Nanobody design against the tail completion protein

A leucine on a helix of the tail completion protein stood out in a site otherwise built mostly of strands and loops. Structures and outcomes here were all predicted by a model, with nothing tested in an assay.

Target sequence: MYIDAMAEACNLFDAEWSLTPIVYPNAPMPTIPSTGQYAGHYIRVYGGSTTVESELSTEKRKLDQGIITIDIHCPDGGAYITSGELAMEAAKIIDARYYDGVQFGTAAINRNAGYWPDGTNVTRIEVDYVCDYSY

Starting nanobody: EVQLVESGGGLVQTGDSLRLSCAASGSSHYLLIFAWFRQAPGKQRELVARVIGTSNTVYADFAKVRFTISRDTAKQTVYLQMSSLRPEDTAVYYCAVYGNRTRYWGQGTQVTVSS

Predicted complex (target, then binder):
């Protein structure tokens, strides 16, 4: 059975993340609260291309690998500590996690990934993954 | 960054068993895949078995009945239990691990099965 690691990452955060709004691939921007502990903050979950590893595949079992990215968006002027807390909480959800057929690796946090076009500062989490499936 | 040390190879007779070990060190990242490959003289290297995480295992057809791969995550070590060894199992056995989009190889351990 084919496994869509991006979909599984989205399902995982949909089930376990409650601190801020989540922006999913190809989905409209949700309402971002202007008040509260995490006002102006949101996360974005997206992924790169999946690659088949032929040396690790057999005739019946294919191995896919790739990277999932979670960007923590902090409003300009937001507290540096707040984005760090959100990044740690997001990393806890996915770090070394096995979920619905996907093995995620170490969550690597980059506090200086720059700005998004909307003016928010980004703290970026990258997580490699592998999954295998019957073809 | 990651160093792999294989051990447990040697000369045995047909029907014997061996347990290969591969210890990984030097990684700050979760290692996603542990695998065993083998290469006999004059042949291409071939997958023997792999494990994703702790329990998702896949075997080559020749290995499915006679070999068992397992992983000890506390020790960052992967094992290959080989039983009912045959002369055609004679090869250099290589440990490989995959993490942070990089593949690492051990130096290999010789297994020789005499008739």
């Amino acid at each position: 059975m084919y496994i869509d690691a991006m979909a599984e990452a989205c399902n995982l955060f949909d089930a376990e993340w409650s601190l801020t709004p989540i922006v999913y691939p190809n989905a409209p921007m949700p309402t971002i609260p202007s008040t509260g502990q995490y006002a102006g903050h949101y996360i974005r979950v997206y992924g790169g291309s999946t690659t088949v590893e032929s040396e690790l595949s057999t005739e019946k079992r294919k191995l896919d690998q790739g990277i999932i990215t979670i960007d923590i968006h902090c409003p300009d002027g937001g507290a540096y500590i707040t984005s760090g807390e959100l990044a740690m909480e997001a990393a806890k959800i996915i770090d070394a996690r096995y979920y619905d057929g996907v093995q995620f690796g170490t969550a690597a946090i980059n506090r200086n990934a720059g700005y998004w076009p909307d003016g928010t500062n980004v703290t970026r989490i990258e997580v490699d993954y592998v999954c295998d499936y019957s073809y | 960054e990651v160093q792999l040390v294989e051990s447990g190879g040697g000369l045995v007779q047909t029907g014997d068993s061996l347990r290969l070990s591969c210890a990984a060190s030097g990684s700050s990242h979760y290692l996603l895949i542990f695998a065993w490959f083998r290469q006999a003289p004059g042949k291409q290297r071939e997958l023997v078995a792999r494990v994703i995480g702790t329990s998702n295992t896949v075997y080559a057809d020749f290995a499915k009945v006679r070999f068992t791969i397992s992983r000890d995550t506390a020790k960052q070590t992967v094992y290959l239990q080989m039983s009912s060894l045959r002369p055609e199992d004679t090869a250099v056995y290589y440990c490989a691990v995959y993490g942070n989009r990089t593949r690492y190889w051990g130096q290999g351990t010789q297994v020789t099965v005499s008739s």

Numbering is sequential along each chain, rather than by an antibody scheme. The nanobody's framework met that leucine, target Leu56, while its CDR loops lay mainly across the strands and loops bearing target Leu63, Gln103, Val130 and Asp132. Each step made substitutions in the working design, the best nanobody so far, and was compared with it. Substitutions were discarded unless described as kept.

1. With valine 58 to glutamine (CDR2) and arginine 103 to lysine (CDR3), computed binding went down. Gln58 traded packing against target Arg61 for a hydrogen bond to target Asp132. Lys103 still paired with target Glu55, but not Glu53. Binder Ile52 also lost target Leu63 and Val130, and the new hydrogen bond apparently could not compensate.

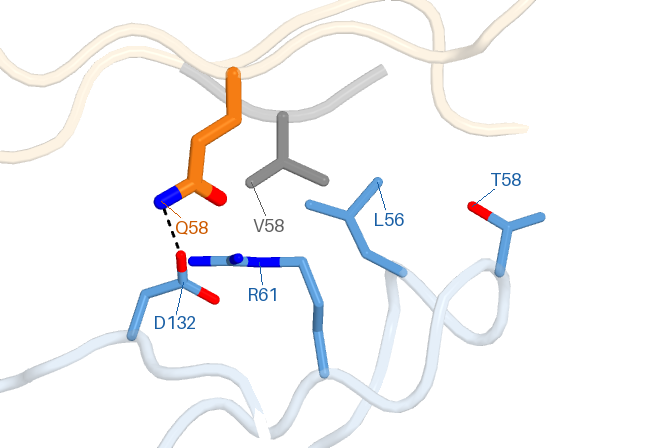
Valine 58 to glutamine near target Arg61 and Asp132, with the old side chain gray, the new one orange and target residues blue. In every panel, a dashed line is a polar contact in that particular model; some don't hold up in repeat predictions, and the text doesn't count them.

2. Tyrosine 30 to isoleucine and isoleucine 33 to arginine (CDR1), with glycine 53 to tyrosine (CDR2), gave a far poorer predicted binder. No reliable pose emerged. Ile33 had rested on target Leu63 and Val130, a nonpolar patch probably unsuited to a charge, though any of the substitutions could have contributed.

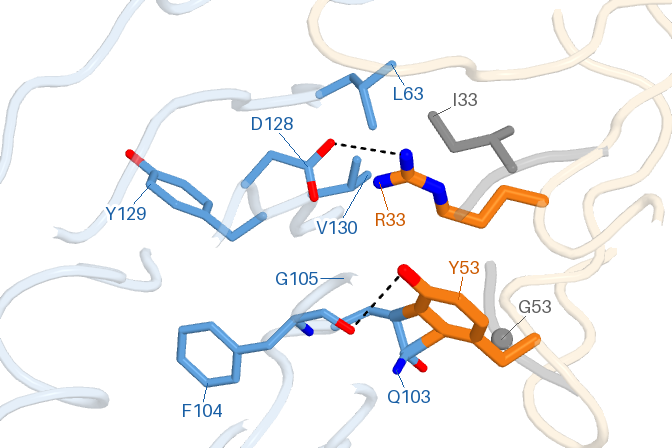
Isoleucine 33 to arginine and glycine 53 to tyrosine, with target Leu63, Gln103 and Val130.

3. After isoleucine 52 to leucine (CDR2), valine 58 to lysine and arginine 101 to tyrosine (CDR3), the modelled interface deteriorated sharply. The nanobody could not be placed with confidence. Ile52 had fitted among target Leu63, Gln103, Val130 and Asp132, while a lysine at 58 may have been repelled by target Arg61.

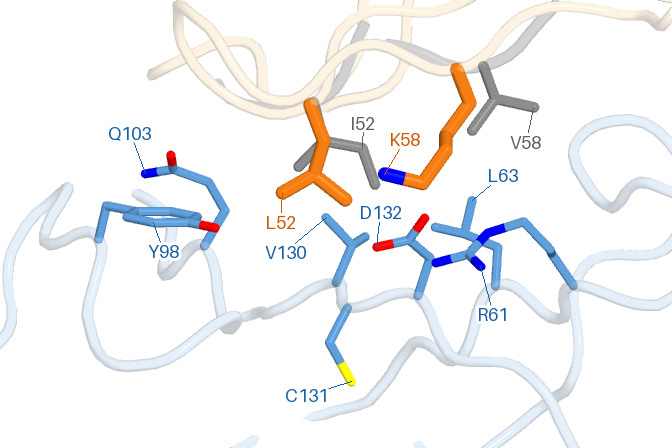
Isoleucine 52 to leucine and valine 58 to lysine, with target Arg61, Leu63 and Val130.

4. Leucine 32 to valine (CDR1) and valine 58 to glutamine sent computed binding far down, leaving the pose uncertain. Leu32 had reached target Gly105, Asp128, Tyr129 and Val130. Since Gln58 had allowed a pose in step 1, the shorter side chain at 32 was the likelier cause.

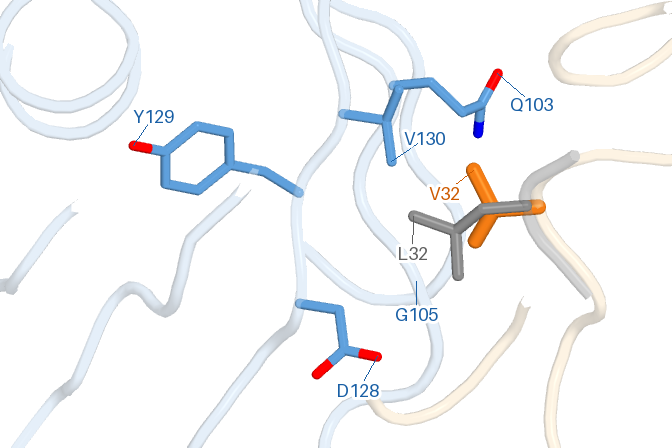
Leucine 32 to valine beside target Gly105, Asp128, Tyr129 and Val130.

5. Serine 28 to threonine (CDR1), leucine 32 to glutamate and arginine 101 to serine made a much poorer predicted binder, with no dependable pose. Ser28 had only grazed the target. Glutamate probably suited the snug spot beside target Asp128 and Val130 badly, and serine may have been too short to reach target Ile67 as Arg101 had.

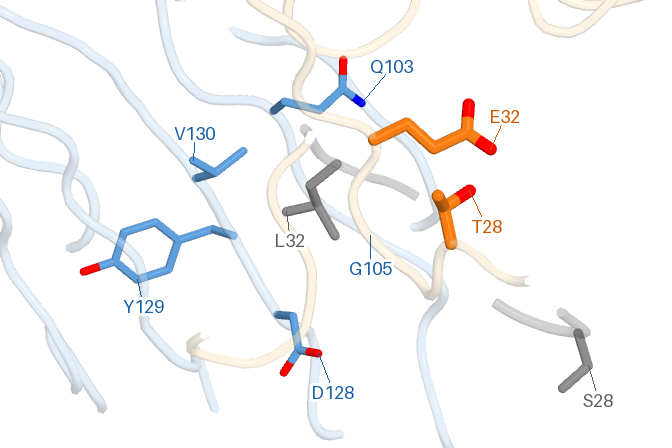
Leucine 32 to glutamate and serine 28 to threonine, with target Gly105, Asp128 and Val130.

6. With arginine 50 to tyrosine (CDR2) and glycine 53 to proline, the modelled interface deteriorated. Tyr50 still lay against target Leu56 and Leu63, but lacked arginine's salt bridge to target Asp132 and hydrogen bond to the Leu56 backbone. Those losses may have outweighed Pro53's new contact with target Val130. In CDR1, Leu31 gained packing as Tyr30 lost it.

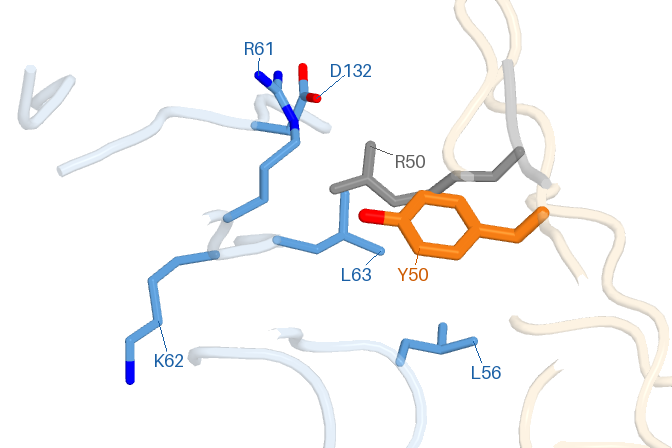
Arginine 50 to tyrosine among target Leu56, Leu63 and Asp132.

7. Isoleucine 52 to lysine and valine 58 to histidine brought computed binding down steeply. No convincing complex formed. Although target Asp132 was nearby, lysine may have carried its charge into the nonpolar space by target Leu63 and Val130.

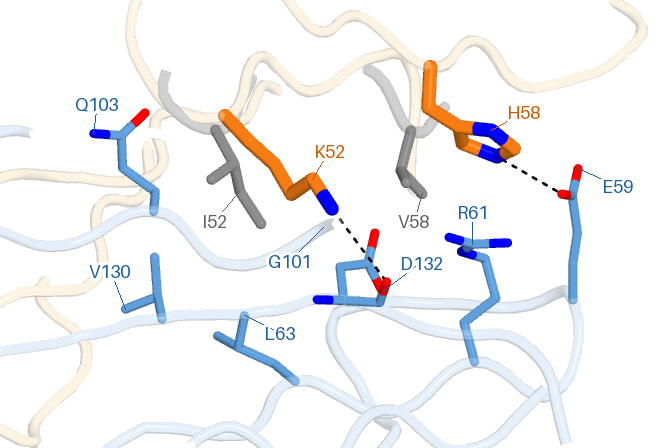
Isoleucine 52 to lysine and valine 58 to histidine, with target Arg61, Leu63, Val130 and Asp132.

8. Isoleucine 52 to aspartate and valine 58 to glutamate produced a far poorer predicted binder, whose placement was unresolved. Both replaced nonpolar packing with acids, and Asp52 would probably have faced the like charge of target Asp132.

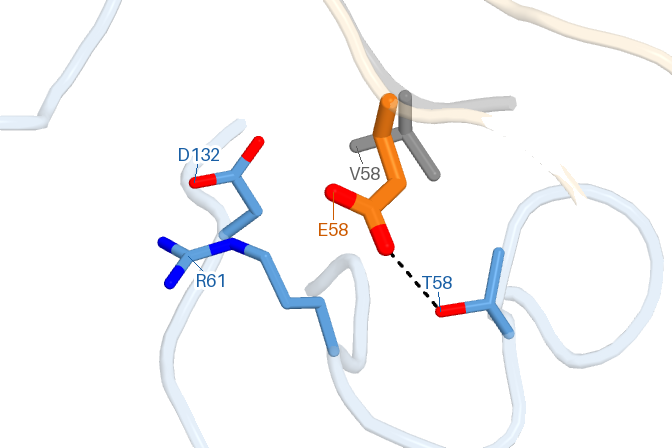
Valine 58 to glutamate near target Thr58, Arg61 and Asp132.

9. Following glycine 53 to proline, tyrosine 98 to leucine (CDR3) and arginine 101 to valine, the modelled interface deteriorated badly and had no trustworthy pose. Leucine could not reproduce the hydrogen bond from binder Tyr98 to target Gln65. Pro53 had permitted a pose in step 6, which cast more suspicion on the CDR3 substitutions.

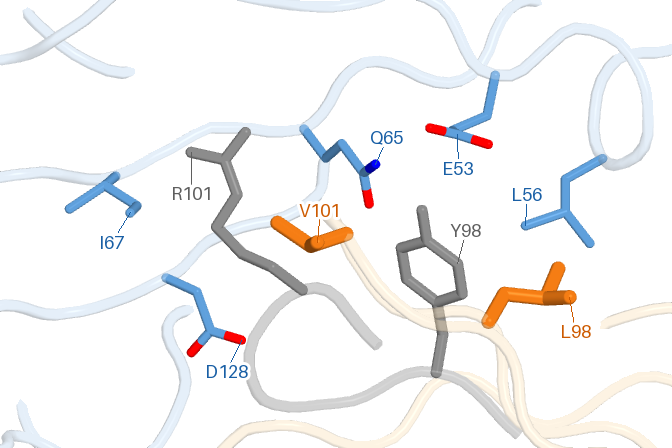
Tyrosine 98 to leucine and arginine 101 to valine, overlaid on the earlier pose, with target Gln65 and Ile67.

10. Tyrosine 30 to valine, glycine 99 to serine (CDR3) and arginine 101 to tyrosine drove computed binding far down, and no pose was credible. Tyr30 had spread over target Ala96, Gln103 and Gly105, a surface valine was probably too small to cover. The CDR3 substitutions' share was unclear.

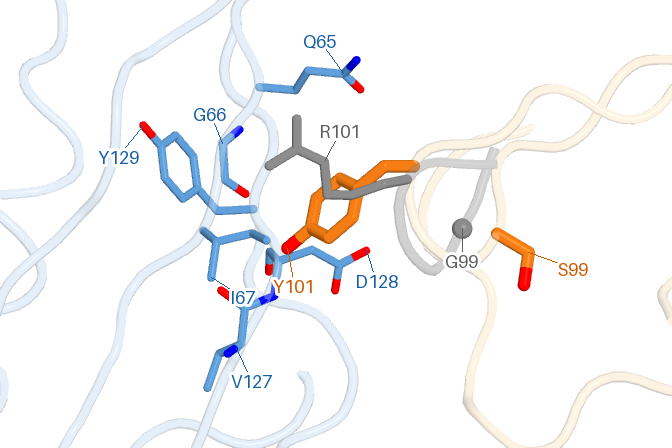
Arginine 101 to tyrosine and glycine 99 to serine, overlaid on the earlier pose, with target Ile67 and Asp128.

11. Asparagine 56 to aspartate (CDR2) and glycine 99 to threonine left computed binding about level. A hydrogen bond to target Asp132 gave way to neighbouring like charges, while Thr99 merely brushed target Asp128, as glycine had. The contacts did not explain the lack of a penalty, though binder Lys64 no longer sat near the like-charged target Lys60.

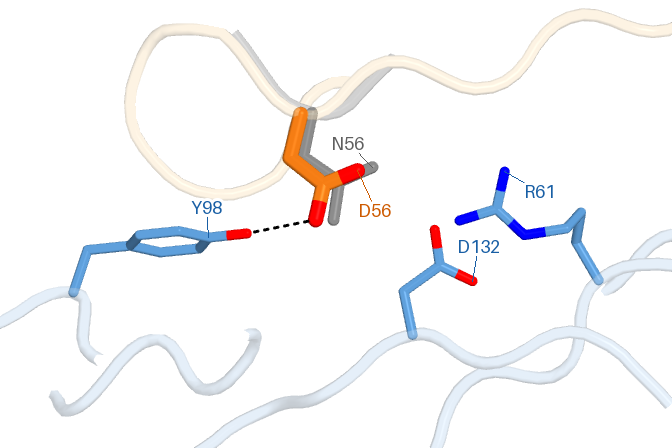
Asparagine 56 to aspartate near target Arg61, Tyr98 and Asp132.

12. Tyrosine 30 to aspartate and arginine 50 to histidine yielded a much poorer predicted binder that settled into no clear pose. Aspartate lacked the ring's packing surface, and histidine, short and mostly neutral, probably could not replace the salt bridge to target Asp132.

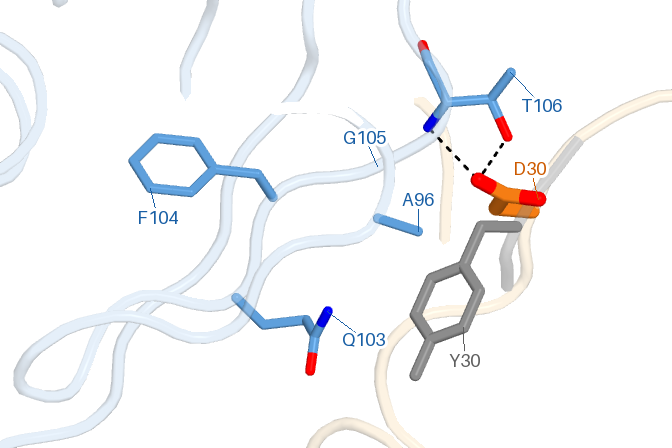
Tyrosine 30 to aspartate beside target Ala96, Gln103 and Gly105.

13. With tyrosine 30 to glutamine, valine 58 to histidine and arginine 103 to alanine, the modelled interface deteriorated severely. The pose was indeterminate. The ring at 30 was gone, and alanine offered neither charge nor bulk where Arg103 had paired with target Glu53 and Glu55. Either loss may have mattered.

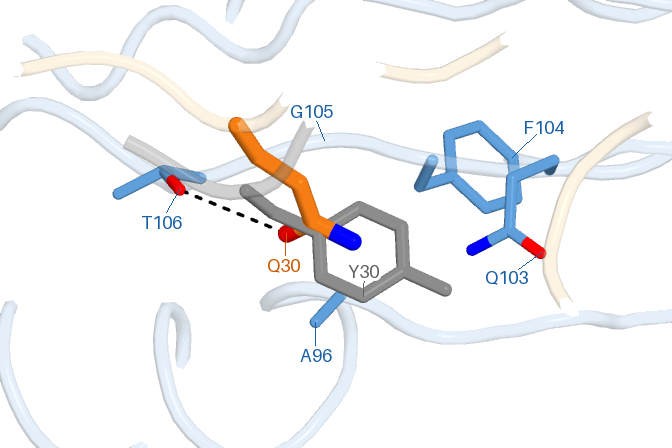
Tyrosine 30 to glutamine with target Ala96, Gln103 and Thr106.

14. Isoleucine 52 to threonine and tyrosine 98 to proline took computed binding sharply down, with no reliable placement. Threonine offered less nonpolar surface to target Leu63 and Val130, while proline removed the hydrogen bond to target Gln65 and may have distorted CDR3.

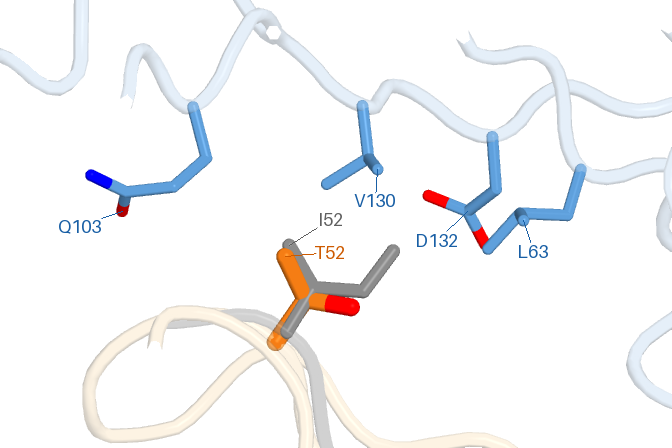
Isoleucine 52 to threonine, overlaid on the earlier pose, with target Leu63, Val130 and Asp132.

15. Isoleucine 52 to phenylalanine and arginine 103 to phenylalanine gave a better predicted binder, and both were kept. Phe52 retained isoleucine's partners and also reached target Tyr98 and Cys131, suggesting there had been room to fill. Phe103 exchanged the salt bridges for packing against target Glu53 and Leu56, and binder Ile33 now met that leucine too. Neither ring could be credited alone.

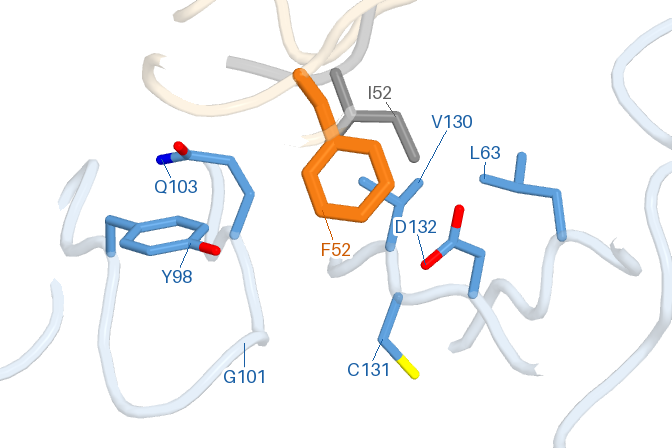
Isoleucine 52 to phenylalanine among target Leu63, Tyr98, Val130 and Cys131.

16. After serine 28 to aspartate, isoleucine 33 to leucine and threonine 54 to glycine (CDR2), the modelled interface improved, and all were kept. Positions 28 and 54 had no lasting target contact before or after. Leu33 held target Leu56 and Leu63 but released Val130. The gain may have been indirect: binder Leu32 reached target Phe104, and binder Arg101 formed a salt bridge with target Glu126 and a backbone hydrogen bond with target Asp128.

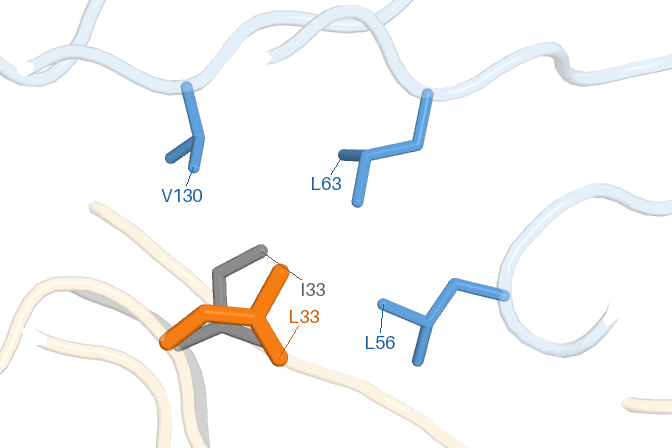
Isoleucine 33 to leucine with target Leu56, Leu63 and Val130.

17. Tyrosine 30 to arginine, glycine 53 to serine and valine 58 to alanine made a far poorer predicted binder. Arg30 retained target Ala96 and the backbone hydrogen bond to target Thr106, but lost Gln103 and Gly105. Ala58 still touched target Arg61. Ser53 met target Tyr98 as binder Phe52 lost it, and binder Leu32 left target Gln103 and Phe104. Looser packing, plus like charges near target Glu59 and Lys60, probably contributed.

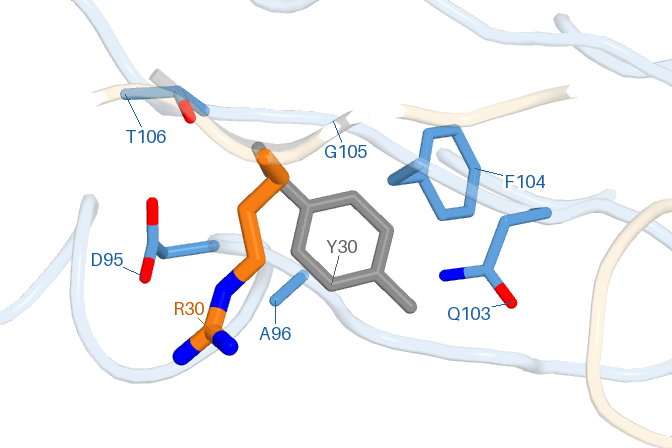
Tyrosine 30 to arginine beside target Ala96, Gln103, Gly105 and Thr106.

The best design was that of step 16, carrying Asp28, Leu33, Phe52, Gly54 and Phe103. It was a far better predicted binder than the start, with a confidently modelled interface.

Final nanobody: EVQLVESGGGLVQTGDSLRLSCAASGSDHYLLLFAWFRQAPGKQRELVARVFGGSNTVYADFAKVRFTISRDTAKQTVYLQMSSLRPEDTAVYYCAVYGNRTFYWGQGTQVTVSS

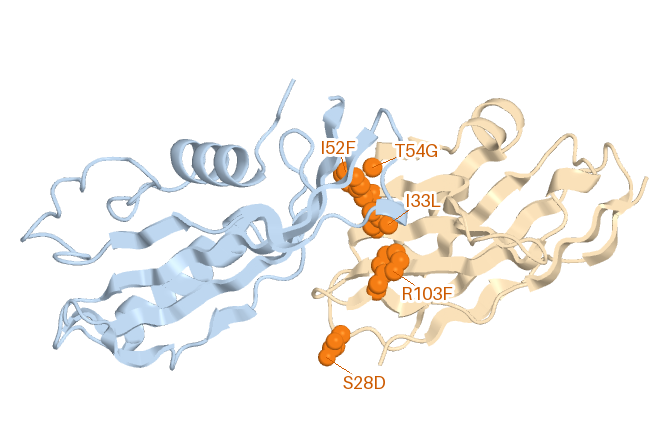
The final complex, with the target pale blue, the binder pale orange and side chains differing from the start as orange spheres.

The predictions favored broad nonpolar packing edged by salt bridges, although substitutions always came in groups, so single positions remain inferences. Binder Phe52 filled the space by target Leu63, Tyr98 and Val130, while binder Leu33, Phe37, Leu47 and Phe103 surrounded target Leu56. Tyrosine at 30 and leucine at 32 covered the target surface around Gly105, and tyrosine at 98 lay against target Gln65. Binder arginines 45, 50 and 101 paired with target Glu55, Asp132 and Glu126, respectively.

The predictions disfavored designs with charged or small polar residues at 52, a charge at 32 or 33, or a shorter side chain at 32. Every design that replaced binder Tyr30, Arg50, Val58, Tyr98 or Arg101 also fared worse, which favored leaving those in place.